The target is a bacterial protein containing a HicB-like antitoxin domain.

Target sequence: MKFTIEVDQEIDGRWIAEILEIPGVLKYGNSQHEAIAQAEALALRVLAERIEEGEQLVEPISITFAA

Starting antibody Fv, with its heavy and light chains each numbered sequentially: VH: QITLKESGPTLVKPTQTLTLTCTFSGFSLVIDVAGVSWIRQPPGKALEWLASIHVANEKYNNPSLKSRLTVTKDTSKNQVVLTMTNMDPVDTATYYCARGEYSIRYGLRFSIWGQGTLVTVSS VL: DIQMTQSPSSLSTSVGDRVTITCRASQDIRNYLAWYQQKPGKAPKLLIYAADNLESGVASRFSGSGSGTDFTFTISSLQPEDVATYFCQQWDIGAVTFGQGTKLEIK

Backbone model:
């Protein structure tokens, strides 16, 4: 699975990151690195929830995050 | 077709805890990257956002009400539950649940709303 | 905490007239603004999102513009069925605020 990270900076200096393939996976951070890390962590929790609820195919998973 | 419906008591006494259930269909809080939000409207007044719950159990609360609010989901029943403690007559309002969609590109919008349920808080 | 100031609070005008309603944010919210119509006894209906995007199925006489702090909602030619209260809504990830509303009536 390949995820694309979009990142931007708000007027107040906070950073926002989104995983484009999972709309609604968004996080703020006090730095670009923190926002990206938070968004990646949330994306992984979304996938974990899908697996636990039986909504993801049971097969080997490879995950890549790219900016 | 996406639908949401609020259910729960229509009358509560001051200090009691309110529990409202939003039952939805036509989307999933596991697969679909959407959220369910609770929004209230006192009679003749502005809408006030209360809380939201999204995929992976991500939750957001109105900071002014944070200590009083709990939001949970039951993905097997397509339900979201709001609990609000220590009710007061000023909390009398119509309570809505709504499907929220959000992104960096388009922000947040509430595209589909339930019909609302009036909750009256009085002795 | 972002505050939204909506004006006017009420407006009475004639069928066919152009209607303009404004919302001002206490700080820059980019284009993260939506407009809703609410008729008595009904839930709000989304009209405009991201300041200027018309929601699917909404009449083309409705439009929005603006960015940053100042936003405008326009009805190009008022119709009788447009009698309602109109609200703006902002989003700052983690918080949502609505304007206090503009009650629109026909003279």
């Amino acid at each position: 699975m390949k995820f694309t990270i979009e990142v931007d900076q708000e007027i107040d200096g906070r950073w926002i990151a989104e995983i484009l393939e999972i709309p609604g996976v968004l996080k703020y951070g006090n730095s670009q690195h923190e926002a990206i890390a938070q968004a990646e962590a949330l994306a992984l929790r979304v996938l974990a929830e899908r697996i636990e609820e039986g909504e993801q195919l049971v097969e080997p998973i490879s995950i890549t995050f790219a900016a | 077709q996406i639908t949401l419906k609020e259910s729960g008591p229509t009358l509560v006494k001051p200090t009691q805890t309110l529990t409202l259930t939003c039952t939805f269909s036509g989307f999933s809080l596991v697969i679909d990257v959407a959220g369910v939000s609770w929004i209230r409207q006192p009679p003749g007044k502005a809408l006030e956002w209360l809380a939201s719950i999204h995929v992976a159990n991500e939750k957001y609360n109105n900071p002014s009400l944070k200590s009083r609010l709990t939001v949970t989901k039951d993905t097997s029943k397509n339900q979201v539950v709001l609990t609000m403690t220590n009710m007061d007559p000023v909390d009398t309002a119509t309570y809505y649940c709504a499907r929220g969609e959000y992104s960096i590109r388009y922000g947040l919008r509430f595209s589909i709303w339930g019909q609302g349920t009036l909750v009256t808080v009085s002795s | 905490d972002i505050q939204m100031t909506q004006s006017p609070s009420s407006l009475s005008t004639s069928v066919g007239d152009r209607v303009t309603i404004t919302c001002r944010a206490s700080q820059d919210i980019r284009n993260y603004l939506a407009w809703y119509q609410q008729k008595p006894g009904k839930a709000p209906k989304l009209l405009i999102y991201a300041a200027d995007n018309l929601e699917s199925g909404v009449a083309s006489r409705f439009s929005g513009s603006g960015s940053g702090t100042d936003f405008t909602f326009t009805i190009s030619s008022l119709q009788p069925e447009d009698v309602a209260t109109y609200f703006c809504q902002q989003w700052d990830i983690g918080a949502v605020t609505f304007g206090q509303g503009t009650k629109l009536e026909i003279k």

All structures and outcomes here are computed predictions, and none comes from an experiment.

The first round makes the substitution heavy E58R, in CDR-H2, and is predicted to diminish binding. The original glutamate forms salt bridges with target K27 and R45 and rests against target L42. The arginine cannot be placed reliably, so its contacts are unknown, but a positive charge is probably a poor replacement for a negative one beside these basic residues. The starting sequence remains the working design.

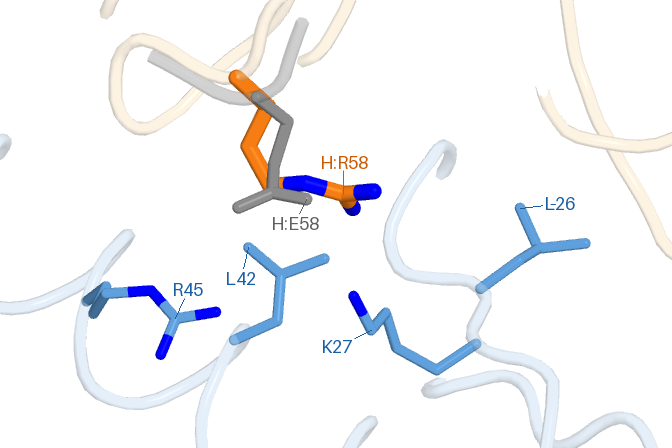
Heavy E58R near target L26, K27, L42 and R45, with the old side chain in gray, the new one in orange and the target's residues in blue. Here and below, any dashes link polar atoms that lie close in one sampled model; the discussion ignores those that don't recur across predictions.

Round two tries heavy Y102F in CDR-H3, and predicted binding is essentially unchanged. Removing the hydroxyl removes a hydrogen bond to the backbone of target G24, while the ring still lies against target G24 and L26. Light I93 also loses contact with target I16. The hydroxyl appears to add little, perhaps because it bonds about as well to water. Tyrosine stays.

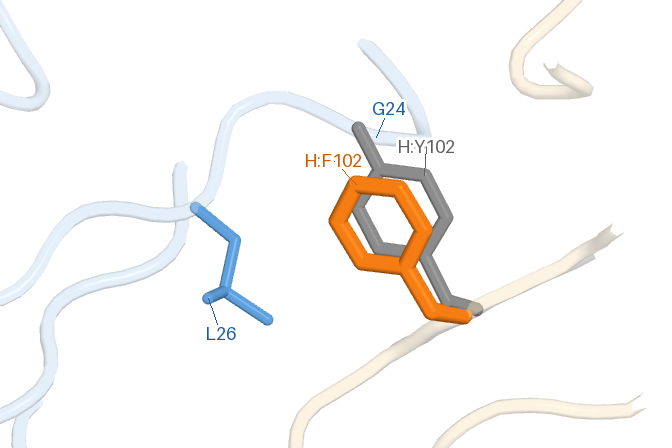
Heavy Y102F beside target G24 and L26.

In round three, heavy I104K, also in CDR-H3, is predicted to boost binding. Isoleucine lies along target I16, A17 and E18, with a backbone hydrogen bond to E18. Lysine keeps that bond and the contacts with I16 and E18, and reaches target E6 and D8 to form salt bridges, although light R30 gives up its own bridge to D8. Lysine seems well matched to these strands, offering a hydrocarbon stem to the nonpolar surface and a positive tip to the acids. It joins the working design.

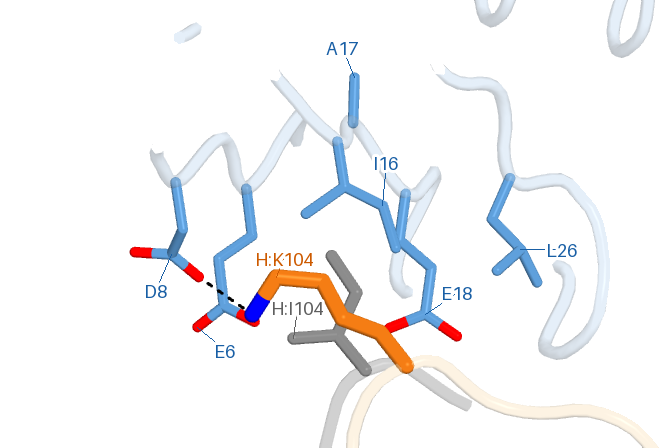
Heavy I104K with target E6, D8, I16, A17 and E18.

Heavy V55H, in CDR-H2, leaves computed binding about level in round four. Valine touches target V46, and histidine touches target G24 as well. Elsewhere, heavy Y102 gains contact with target G24 and heavy K104 with target L26, while heavy V30 and I31 come away from target E55 and heavy K104 fits less closely against target E6. These small shifts may offset one another, and valine is retained.

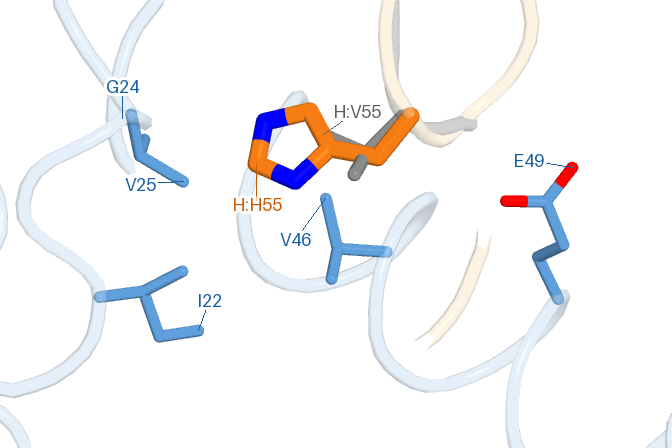
Heavy V55H among target I22, G24, V25, V46 and E49.

Round five brings light R30H, in CDR-L1, with no appreciable change in predicted binding. Arginine lies against target E10 and forms a salt bridge with it, whereas histidine only grazes it. That bridge therefore seems to be worth little, as is common when charged groups must give up water to pair. The working design keeps arginine.

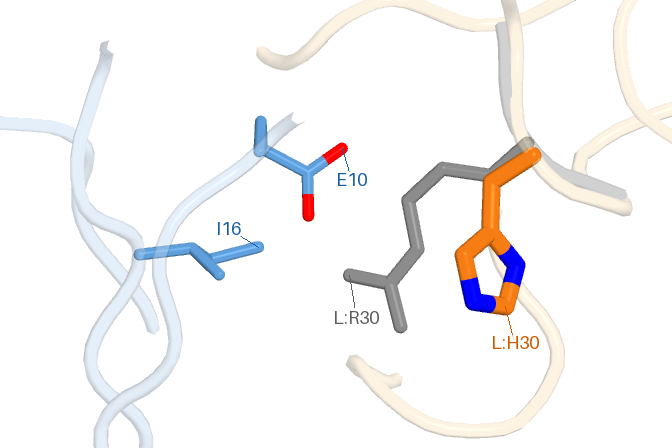
Light R30H near target E10 and I16.

With heavy Y102V in round six, computed binding goes up. In the model of the current working design, tyrosine makes only glancing contact with target P23, G24 and L26. Valine settles against G24 and L26, and its main chain hydrogen-bonds to that of G24, while light I93 loses contact with target I16. Removing the bulky ring may let CDR-H3 fit more comfortably against this target loop. Valine is carried forward.

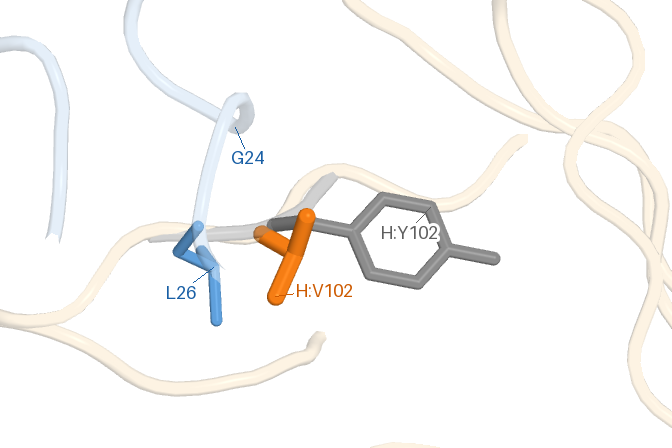
Heavy Y102V next to target G24 and L26.

Round seven, heavy K104N, gives a predicted loss. Asparagine preserves the contacts with target I16 and E18 and the backbone hydrogen bond to E18, but it is short and neutral, and the salt bridges to target E6 and D8 disappear. Heavy V33 also parts from target G24. The result suggests that reaching the acids with a charge is much of lysine's value, and lysine stays.

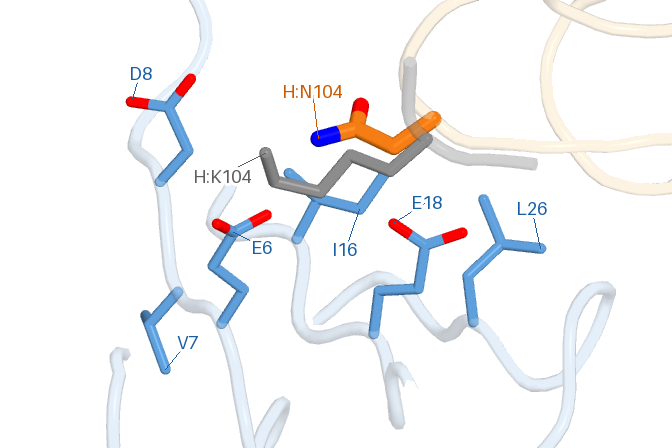
Heavy K104N with target E6, D8, I16 and E18.

In round eight, the heavy K104R variant is predicted to bind more weakly. Arginine still bridges to target E6 and D8, touches I16 and makes the backbone hydrogen bond to E18, but it lacks lysine's close fit against E6 and E18. The main-chain bond between heavy V102 and target G24 is lost too, as is the salt bridge from light D92 to target R14. Charge alone is apparently not enough, and the broader guanidinium group may unsettle the surrounding interface. Lysine is again retained.

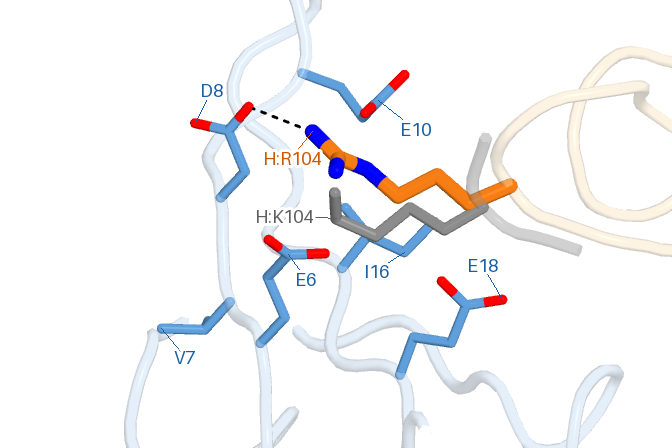
Heavy K104R among target E6, D8, E10, I16 and E18.

Heavy V102M, in round nine, makes little difference to predicted binding. Methionine keeps the main-chain hydrogen bond with target G24 and the contact with target L26, though it no longer nestles against G24. The position seems to accept a long, flexible side chain about as readily as a short, branched one. The working design continues with valine.

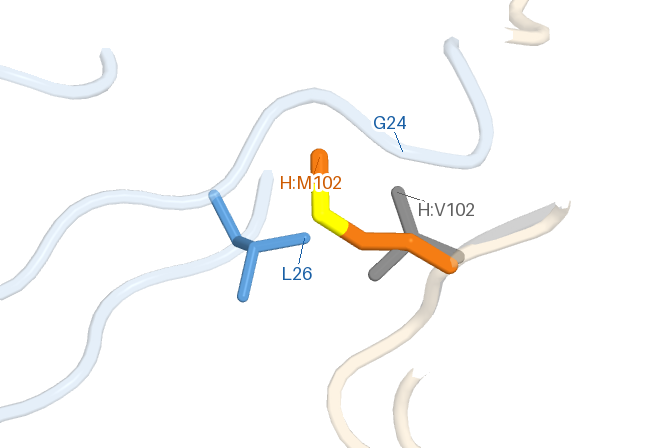
Heavy V102M beside target G24 and L26.

Round ten makes heavy I31F, in CDR-H1, and predicted binding is stronger. Both residues form a backbone hydrogen bond to target R50. Isoleucine leans on E55 in a target loop, whereas phenylalanine lies against R50 and E53 in the adjoining helix. A flat ring can cover the long side chains of arginine and glutamate, which may outweigh the loss of heavy V30's contact with target E55 and heavy T75's hydrogen bond to target E53. Phenylalanine enters the working design.

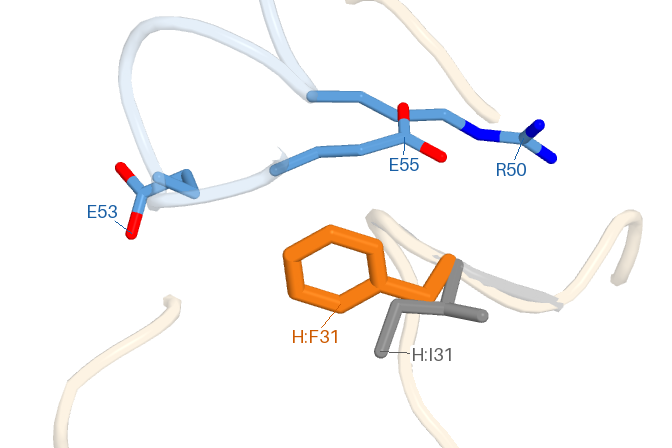
Heavy I31F with target R50, E53 and E55.

Computed binding goes down with heavy F31G in round eleven. Glycine makes backbone hydrogen bonds to target R50 and E55, but has no side chain to lay over R50 and E53. Heavy T75 regains its bond to target E53, and heavy V102 picks up contact with target L26. These additions apparently cannot replace the surface covered by the ring, and glycine may also make the loop more mobile. Phenylalanine is kept.

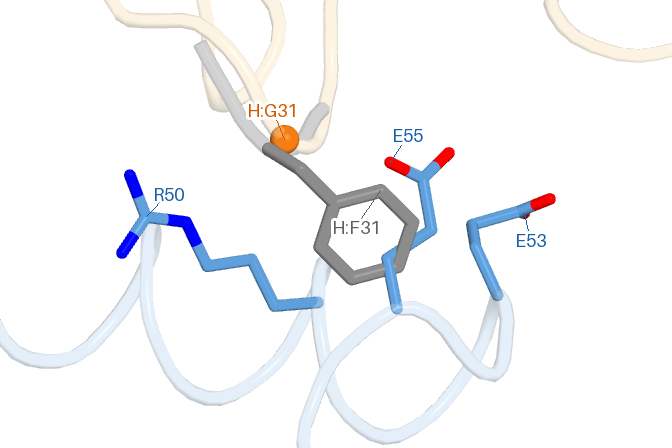
Heavy F31G near target R50, E53 and E55.

Round twelve introduces heavy A56E, in CDR-H2, and the result is a large predicted loss. Alanine sits against R45 and V46 of the target helix and makes a backbone hydrogen bond to target E49. Glutamate keeps all of this and adds a salt bridge to R45, so the local contacts do not explain the outcome. Farther away, heavy F31 loses its backbone bond to target R50, heavy V102 shifts its contact from target G24 to L26, and light I93 gains contact with target I16. One possibility is that a larger, charged residue here disturbs how the heavy chain sits on the helix. Alanine stays.

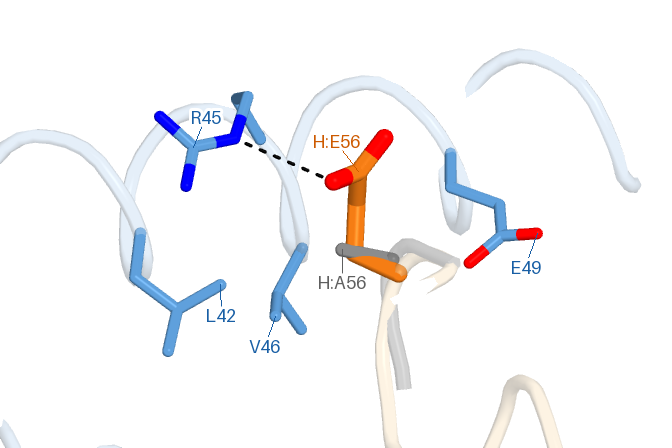
Heavy A56E alongside target L42, R45, V46 and E49.

Light I93E, in CDR-L3, yields a predicted gain in round thirteen. Isoleucine at this stage touches only target Y28. Glutamate maintains that contact and adds a salt bridge to target R14, which already pairs with light D92. More negative charge near this arginine plausibly serves better than a hydrophobic side chain with little to cover. The working design takes the glutamate.

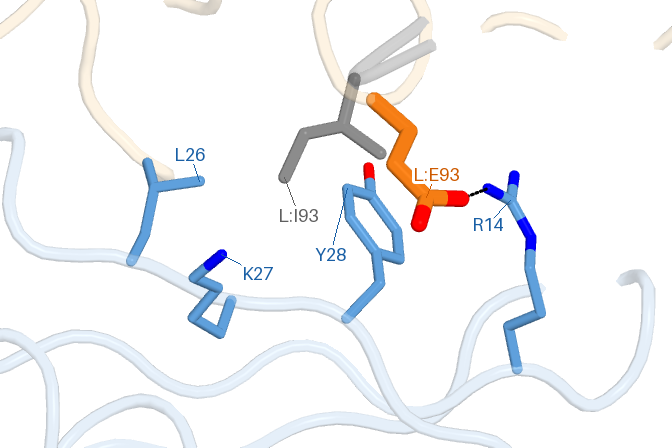
Light I93E with target R14, L26, K27 and Y28.

In round fourteen, heavy V30K in CDR-H1 is predicted to diminish binding. Valine fits against target E49, R50 and E53 and makes a backbone hydrogen bond to R50. Lysine engages only E53, touching it and bonding to its backbone. Heavy F31 loses both its bond to target R50 and its contact with E53, and heavy V33 leaves target I22, though heavy V102 gains contact with target L26. Despite the nearby acids, a compact side chain seems better able to seat this loop on the helix, and valine remains.

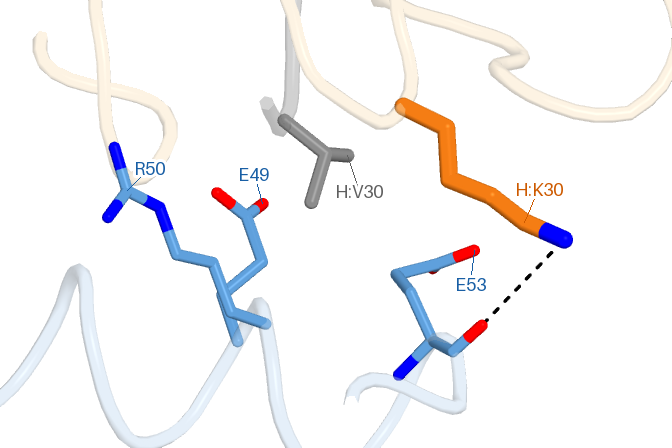
Heavy V30K beside target E49, R50 and E53.

Round fifteen tests light E93D, and computed binding holds roughly steady. The shorter aspartate still touches target Y28 but no longer forms the salt bridge to target R14. This suggests that a negative charge in the vicinity matters more than a direct ion pair. Glutamate stays in the working design.

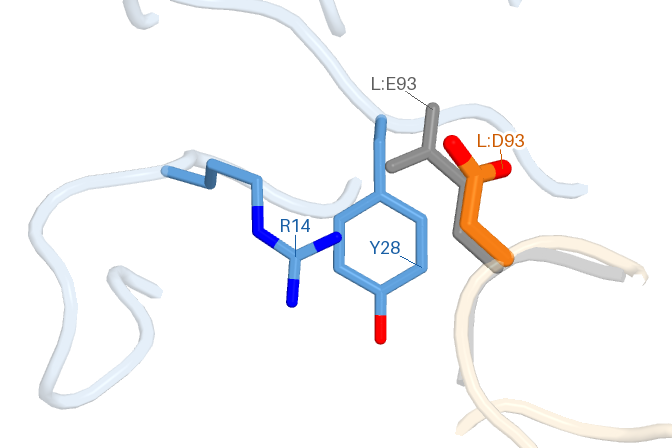
Light E93D near target R14 and Y28.

The heavy V102T variant of round sixteen is predicted to bind about as tightly as the working design. Valine rests on target G24 and shares a main-chain hydrogen bond with it, while the similarly shaped but more polar threonine only brushes target P23, G24 and L26. The contacts do not explain why this costs so little. Valine's advantage over tyrosine may owe more to the absence of the ring than to the hydrogen bond. Valine is retained.

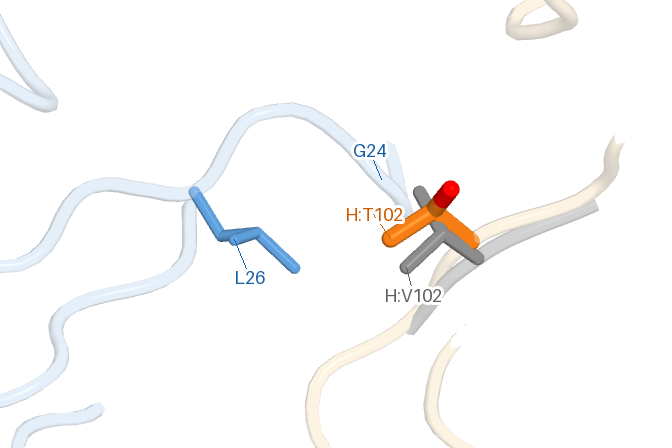
Heavy V102T next to target G24 and L26.

Round seventeen applies heavy E58R to the present working design, and predicted binding is far weaker. Glutamate's salt bridges with target K27 and R45 vanish. Arginine touches target K27 and L42 and hydrogen-bonds to the backbone of target L26, but this puts its positive charge close to that of K27. Exchanging attraction for repulsion is the likely cause, consistent with the first round, and glutamate is kept.

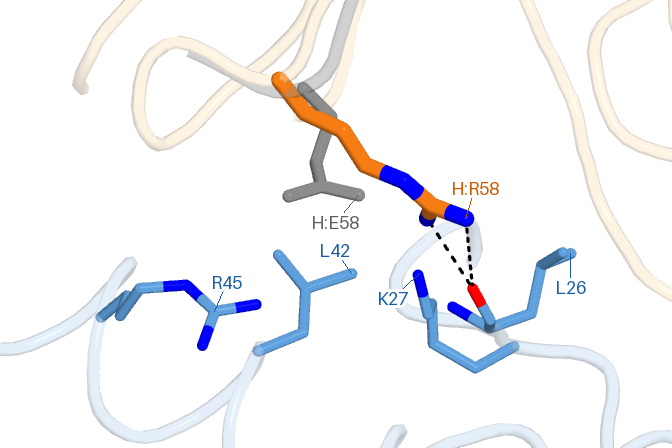
Heavy E58R among target L26, K27, L42 and R45.

The best design of the series carries heavy I31F, Y102V and I104K together with light I93E. It is predicted to bind far more tightly than the starting design, and its interface is modelled with confidence.

Final sequence: VH: QITLKESGPTLVKPTQTLTLTCTFSGFSLVFDVAGVSWIRQPPGKALEWLASIHVANEKYNNPSLKSRLTVTKDTSKNQVVLTMTNMDPVDTATYYCARGEVSKRYGLRFSIWGQGTLVTVSS VL: DIQMTQSPSSLSTSVGDRVTITCRASQDIRNYLAWYQQKPGKAPKLLIYAADNLESGVASRFSGSGSGTDFTFTISSLQPEDVATYFCQQWDEGAVTFGQGTKLEIK

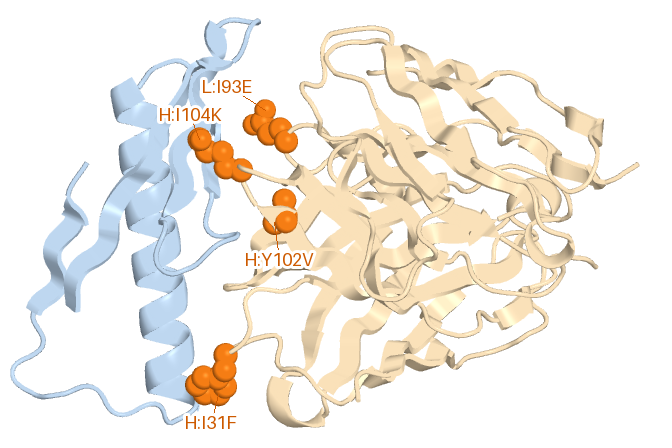
The whole final complex, with the target in pale blue, the binder in pale orange and the side chains that differ from the start as orange spheres.

Against this target, the predictions favor a binder that answers each charged patch with the opposite charge. Heavy 58 calls for an acid facing target K27 and R45. Heavy 104 does best with lysine, which crosses target I16 to reach E6 and D8 and outperforms isoleucine, asparagine and even arginine. Light 93 suits either glutamate or aspartate, next to light D92 and near target R14 and Y28.

Along the target helix from R45 to E53, the predictions favor nonpolar side chains of suitable size, accompanied by backbone hydrogen bonds: a compact valine at heavy 30, an aromatic ring at heavy 31 and a small alanine at heavy 56. Beside target G24 and L26, heavy 102 prefers a nonaromatic residue, with valine, methionine and threonine faring about equally. Heavy 55 and light 30 each tolerate histidine without benefit.

The largest predicted losses come from arginine at heavy 58 and glutamate at heavy 56, and lysine at heavy 30 and glycine at heavy 31 are also best avoided. Where a small nonpolar residue already fits against the helix, the predictions favor keeping it, even when a charged partner lies within reach.